A phenylalanine, set in a strand near a tryptophan, gives an aromatic character to the site considered here on a DUF4288 domain-containing protein from Streptomyces. The binder is a nanobody of 126 residues. All structures and outcomes are computed rather than measured, and real binding may differ.

Target sequence: MPSSEEDVTGAPYIAIVLMESSSDSAEYVPLYQEDIVLIHARDEDAARHAAEQRARRSESSFLNEDGQKITWRLKTIVDVQEAQDTDLTQDADLYSRHFRDYVAYEKFEPLLSGEEL

Starting nanobody: QVQLVESGGGSVQAGGSLRLSCAASGNIDSIYTLGWFRQAPGKEREGVAALHLLIKEKYYADSVKGRFTVSLDNAKNTVYLQMNSLKPEDTALYYCAAAASSRVPTQFSVDSYDYWGQGTQVTVSA

In silico complex, binder last:
Amino acid sequence: MPSSEEDVTGAPYIAIVLMESSSDSAEYVPLYQEDIVLIHARDEDAARHAAEQRARRSESSFLNEDGQKITWRLKTIVDVQEAQDTDLTQDADLYSRHFRDYVAYEKFEPLLSGEEL
Amino acid sequence: QVQLVESGGGSVQAGGSLRLSCAASGNIDSIYTLGWFRQAPGKEREGVAALHLLIKEKYYADSVKGRFTVSLDNAKNTVYLQMNSLKPEDTALYYCAAAASSRVPTQFSVDSYDYWGQGTQVTVSA
């Protein structure tokens, strides 16, 4: 019988995926969704491609309350990093990024600025 | 573990109105989307309306444009579907559904919803 560990294909990567909403209406203000996605792939290029394809498969359209047709599309793949550990039954390091300007970060991040959506 | 219980279904003549209710209980803090689906005899279950609780956006299927409104009463943990200008084509079993993912449900896919009620019948006569 095959070992379950030998059946694992690829390495674990974390992809940061940005989705954007849009409309033909000039009054519509775009909304953005940042997804943190686990992808198994043989290398980083394969993981980026897989994340892009997965995001494009989730593109869709709806009507909002004002009757506008809202379309969600992939905006960009922000980053892809190999995760060091994906065992969620224990504490794990999945993704890291670095920056120096905290003031800019605080103004941008709605959860820190107190901004409501 | 989230439980959803629909009510408010019934019979009404074309042009009439009904309001459906869906009471949510259990671990409701983990829910980001509440939605309404319907299934007519011989047809696939289809999405009707949805409300994303974090971004406060409401979404509707083309078939109910301008006639149906989804809303939430946070105090009662109850989502409503106000159905106006009802047509015989609106006859269906209506389901409340909830999704634990914080992603916007970018489509009315049944697979995107984790919890379901048992449904309430709406019948619209000519």

Numbering is sequential along each chain and follows no antibody scheme. Initially, the nanobody's CDR2 loop and adjoining framework lie along target residues F62 to E65, while CDR3 meets the target's Q33, D35, S58, S60 and W72. Each design makes its swaps in the incumbent, the best nanobody so far.

## Design 1: K58I

The K58I variant's predicted grip is no tighter or looser than before. In CDR2, lysine forms a salt bridge with target E65, whereas isoleucine rests against E65 and hydrogen-bonds to it backbone to backbone. The charge appears dispensable, but the starting nanobody remains the incumbent.

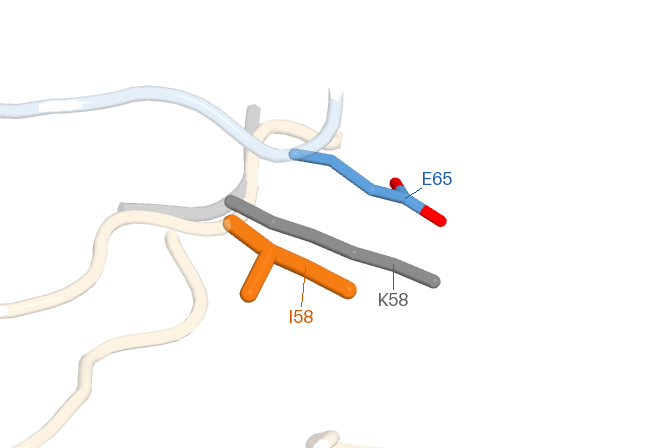
K58I beside target E65, with the old side chain gray, the new one orange and the target blue. In every panel, a dashed line is a polar contact in that particular model; the text goes by what most predictions agree on, which may be fewer bonds.

## Design 2: R103P+F108Y

R103P+F108Y is predicted to leave the nanobody a far weaker binder and is discarded. In the incumbent's CDR3, R103 contacts target Q33 and pairs with D35, while F108 grazes target F62. The variant cannot be placed reliably. Proline may distort the loop, although neither swap is tested alone.

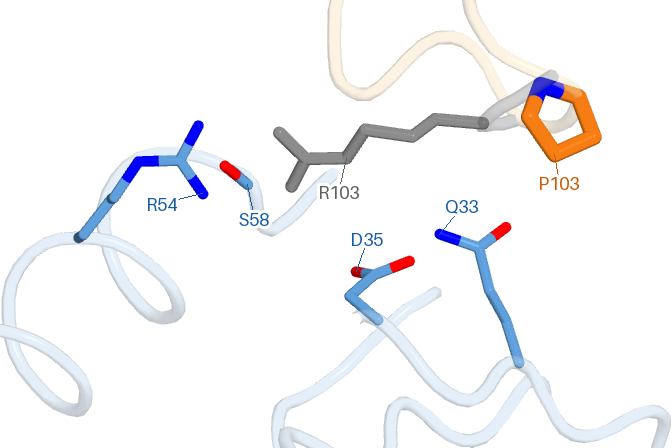
R103P with target Q33, D35, R54 and S58.

## Design 3: S112A

The nanobody with S112A is expected to outbind the incumbent by a wide margin, and replaces it. Neither residue at this CDR3 position keeps contact with the target. Elsewhere, binder Y59 gains contact with target N64, and binder P105 meets target W72 and forms a backbone hydrogen bond to S60. Binder T106 loses its hydrogen bond to target S58. Removing the hydroxyl may act indirectly, by letting the loop settle differently.

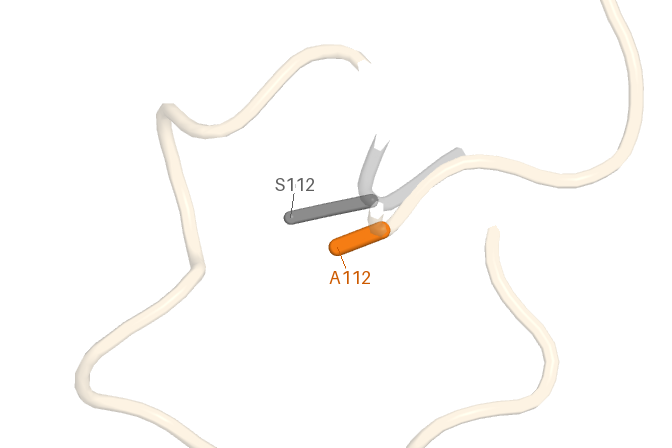
S112A, with no target residue close enough to draw.

## Design 4: L54M

The modelled complex bearing L54M is likely looser than the incumbent's, so leucine stays. Neither side chain at this CDR2 position engages the target steadily, and the contacts do not explain the loss.

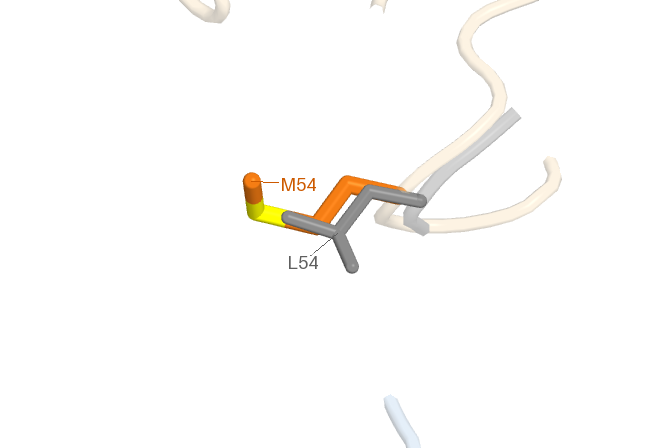
L54M, with no target residue in drawing range.

## Design 5: S30T

For S30T, the computed binding outlook is likely negative, and serine is retained. Threonine adds a methyl group in CDR1, but neither residue makes a lasting target contact, leaving the cause unclear.

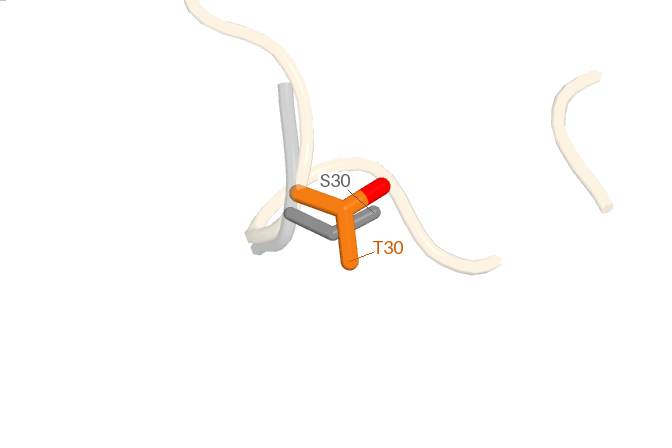
S30T, with no target residue near enough to show.

## Design 6: K58H+P105V

The K58H+P105V variant's predicted grip is looser than before, and both swaps are dropped. Histidine keeps lysine's contacts with target E65, which now include the backbone pairing, and adds a hydrogen bond. In CDR3, valine preserves proline's contacts with target S60 and W72 and adds M19 and Q33. Binder D62 also gains a salt bridge to target K69. These added contacts cannot account for the decline, and neither swap can be singled out.

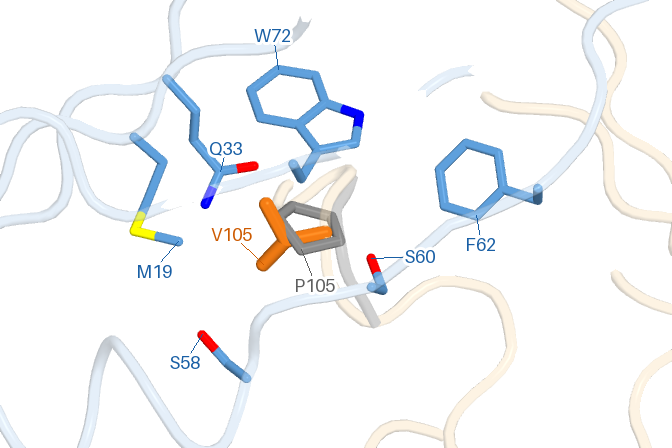
P105V among target M19, Q33, S60, F62 and W72.

## Design 7: I55L+R103S

I55L+R103S is predicted to make the nanobody a stronger binder, and both swaps are carried forward. In CDR2, isoleucine rests against target L117, whereas leucine only brushes L117 and L31. In CDR3, serine gives up arginine's salt bridge to target D35 and hydrogen bond to target S58, and instead hydrogen-bonds to Q33. A small polar residue may fit comfortably beside that glutamine, but the credit belongs to the pair.

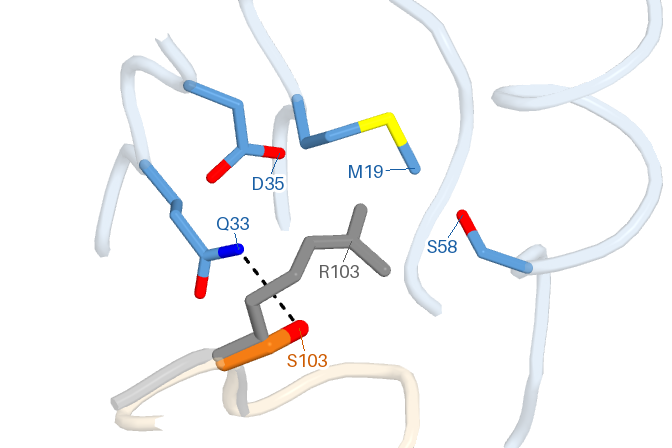
R103S with target M19, Q33, D35 and S58.

## Design 8: K58Y

The nanobody with K58Y is expected to underperform the incumbent severely and is set aside. Lysine lies against target E65 with their backbones paired, while the tyrosine variant has no dependable bound arrangement. Since isoleucine is tolerated, the bulky ring is a likelier cause than the lost charge.

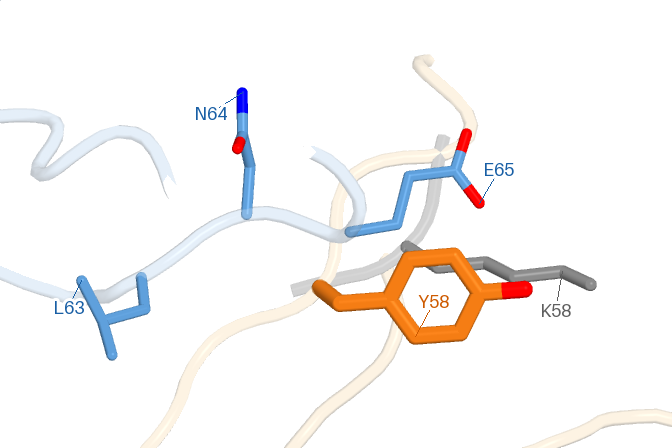
K58Y beside target L63, N64 and E65.

## Design 9: Y59H+V104A

The modelled complex bearing Y59H+V104A is likely far looser, so the incumbent stands. Its Y59, in CDR2, contacts target F62 and N64, and its V104, in CDR3, lies against target F62 and W72. The variant's placement is uncertain. Both swaps shrink side chains that cover the target's aromatic surface, and either could be responsible.

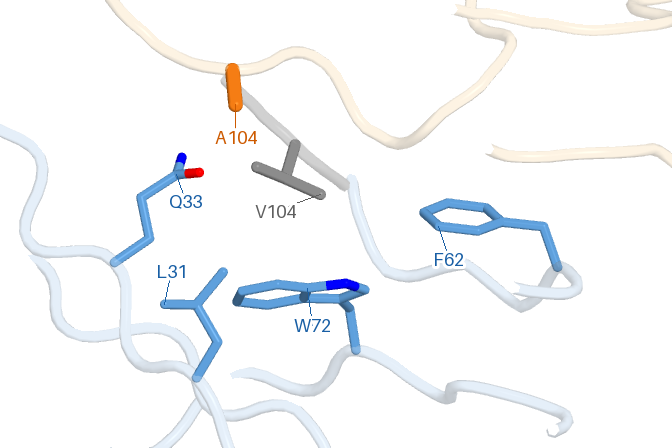
V104A, laid onto the earlier design's pose, with target L31, Q33, F62 and W72.

## Design 10: Q107I

For Q107I, the computed binding outlook is likely positive, and this design becomes the incumbent. Glutamine at this CDR3 position has no stable partner on the target, whereas isoleucine settles against target F62. Binder P105 also gains contact with target M19. The branched hydrocarbon plausibly buries the phenyl ring better than a polar amide can.

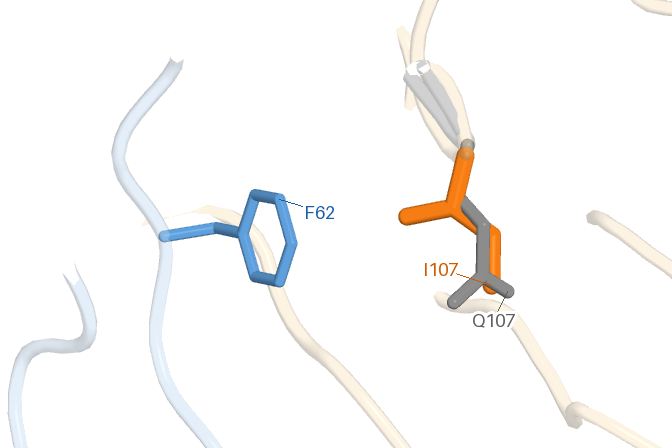
Q107I beside target F62.

## Design 11: S102L

The S102L variant's predicted grip is about the same as before, and serine stays. Both residues merely skim target Q33 from CDR3, so the larger hydrophobic side chain seems to find nothing to bury.

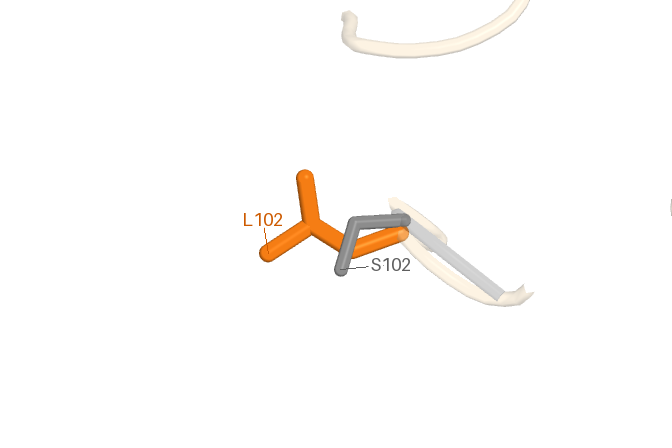
S102L, with no target residue close enough to draw.

## Design 12: A100R

A100R is predicted to leave the nanobody an equally good binder and is not adopted. Neither alanine nor arginine holds a target contact, suggesting that this CDR3 position lies outside the working interface.

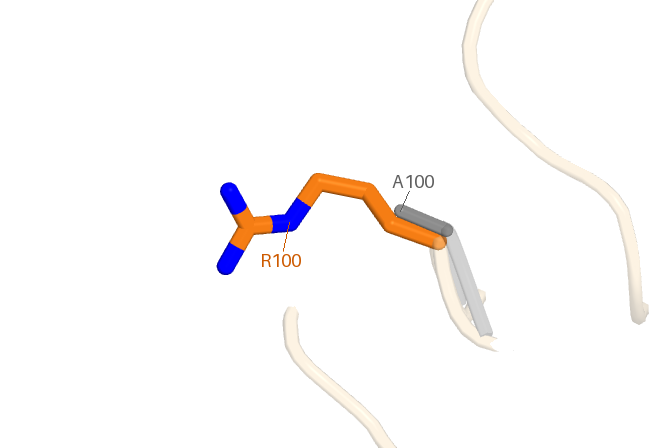
A100R, with no target residue in drawing range.

## Design 13: V104P

The nanobody with V104P is expected to underperform the incumbent, which keeps valine. Proline still touches target W72 but loses the contact with F62 and the backbone hydrogen bond to Q33, probably because it has no amide hydrogen to donate. A new contact between binder L55 and target L31 apparently fails to compensate.

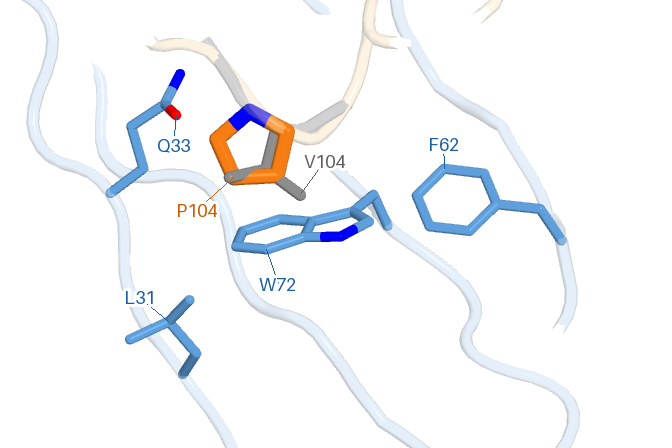
V104P with target L31, Q33, F62 and W72.

## Design 14: S103R+P105D

The modelled complex bearing S103R+P105D is likely no different in strength, and the incumbent is unchanged. Arginine regains its bonds to target D35 and S58 but approaches the positive R54. Aspartate keeps proline's contacts with target M19, S60 and W72 and hydrogen-bonds to Q33 and S58, yet sits near the negative D35. Repulsion between like charges may offset the new polar bonds.

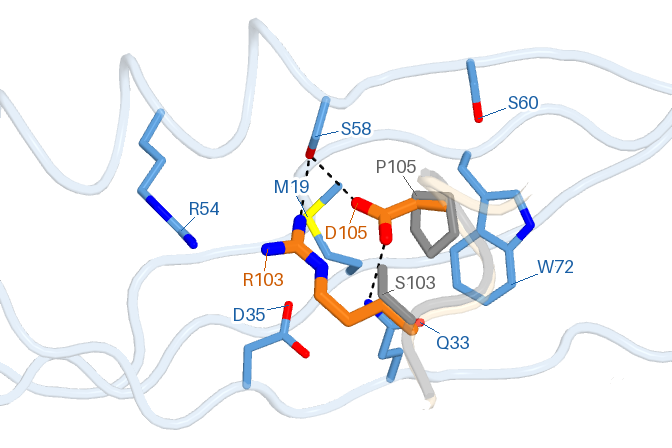
S103R+P105D among target M19, Q33, D35, R54, S58, S60 and W72.

## Design 15: L55I+S102N

For L55I+S102N, the computed binding outlook is likely neutral, and neither swap is kept. Binder L55 now rests against target L117, while isoleucine only grazes L117 and L31. Asparagine, like serine, scarcely reaches target Q33. Both positions appear tolerant of modest changes.

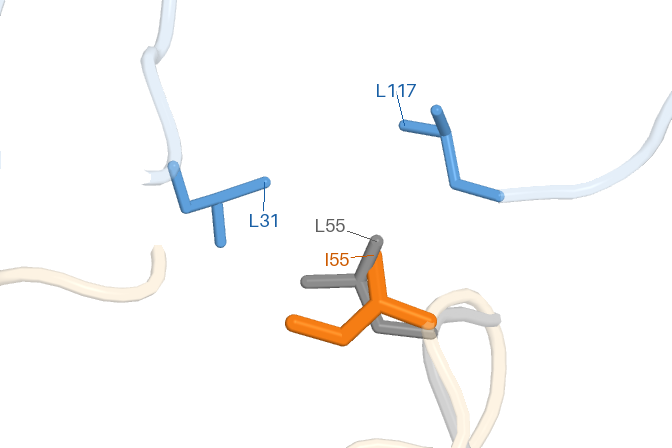
L55I with target L31 and L117.

## Design 16: Y59F+V104P

The Y59F+V104P variant's predicted grip is far looser than before, and it is rejected. Proline again loses target Q33 and F62. Phenylalanine preserves tyrosine's contacts with target F62 and N64, although neighbouring binder Y60 loses contact with target E65. Because the decline exceeds that of V104P alone, the tyrosine hydroxyl seems to matter, at least alongside this proline.

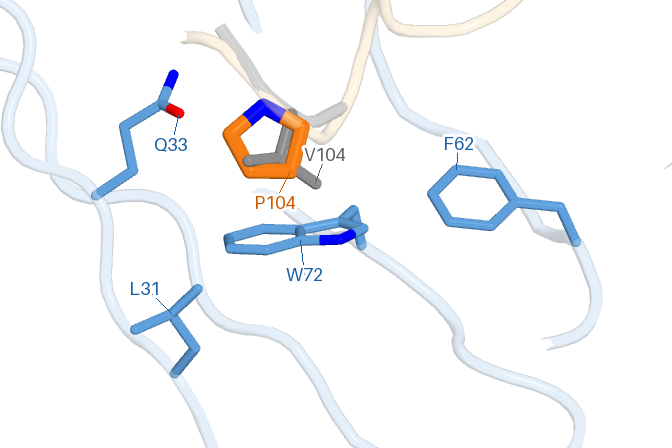
V104P in the double variant, with target L31, Q33, F62 and W72.

## Design 17: S102F+P105F

S102F+P105F is predicted to leave the nanobody a much weaker binder and is not carried forward. Binder P105 nestles among target M19, Q33 and W72, whereas S102 is peripheral. No reliable arrangement emerges for the variant. A phenyl ring may overfill the space at 105, though the swap at 102 could contribute.

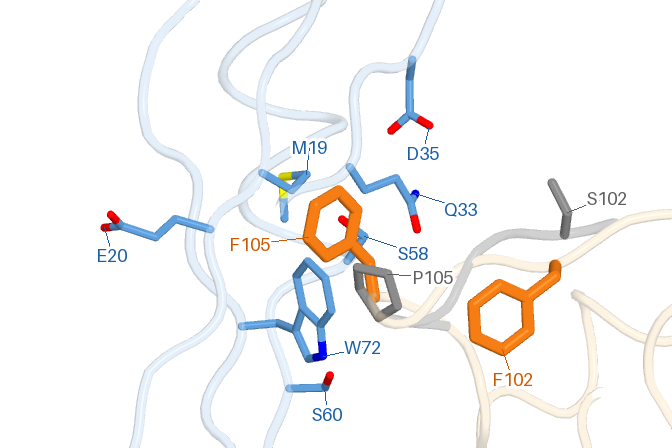
S102F+P105F, laid onto the earlier design's pose, with target residues including M19, Q33, S60 and W72.

## Design 18: K58T

The nanobody with K58T is expected to match the incumbent, so lysine remains. Threonine keeps the backbone pairing with target E65 and trades lysine's packing for further hydrogen bonding to that residue. As with isoleucine, the backbone seems to count for more than the charge.

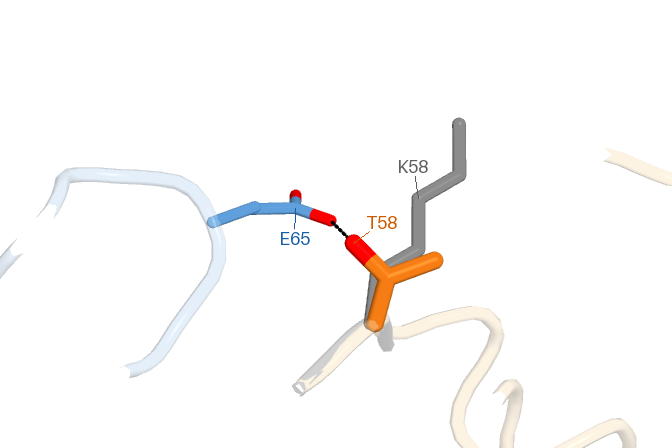
K58T beside target E65.

## The resulting interface

The best nanobody overall is design 10, which carries I55L+R103S+Q107I+S112A. It is predicted to bind far better than the starting nanobody, and its interface is modelled with confidence.

Final sequence: QVQLVESGGGSVQAGGSLRLSCAASGNIDSIYTLGWFRQAPGKEREGVAALHLLLKEKYYADSVKGRFTVSLDNAKNTVYLQMNSLKPEDTALYYCAAAASSSVPTIFSVDAYDYWGQGTQVTVSA

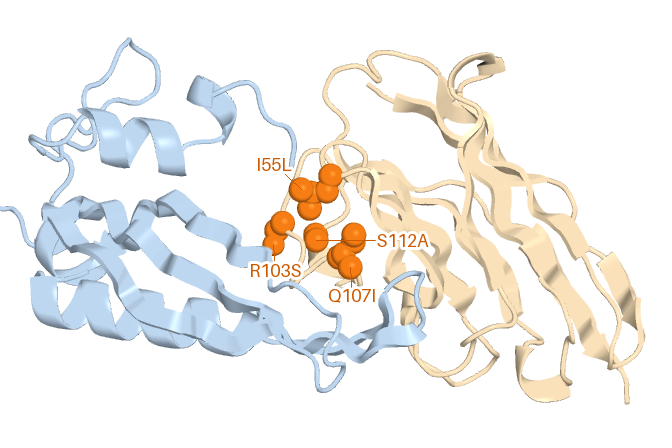
The final complex, with the target pale blue, the binder pale orange and side chains that differ from the start as orange spheres.

The predictions favor hydrophobic cover for the target's F62, W72 and M19. On the binder, this means valine at 104, compact proline at 105, an aliphatic side chain at 107 and the aromatic rings of Y59 and F108. Backbone hydrogen bonds secure this patch, joining binder 58 and 60 to target E65 and L63, and binder 104 and 105 to target Q33 and S60. Binder D62 adds a salt bridge to target K69.

Around this core, the predictions favor alanine at binder 112, despite its lack of steady contact, and serine at 103 together with leucine at 55. Binder 58 accepts lysine, isoleucine or threonine. The swaps to avoid are K58Y and V104P, along with L54M and S30T, whose costs are unexplained. On the weaker evidence of paired swaps, the predictions also discourage replacing binder Y59, shrinking V104, or placing proline at 103 or a large ring at 105.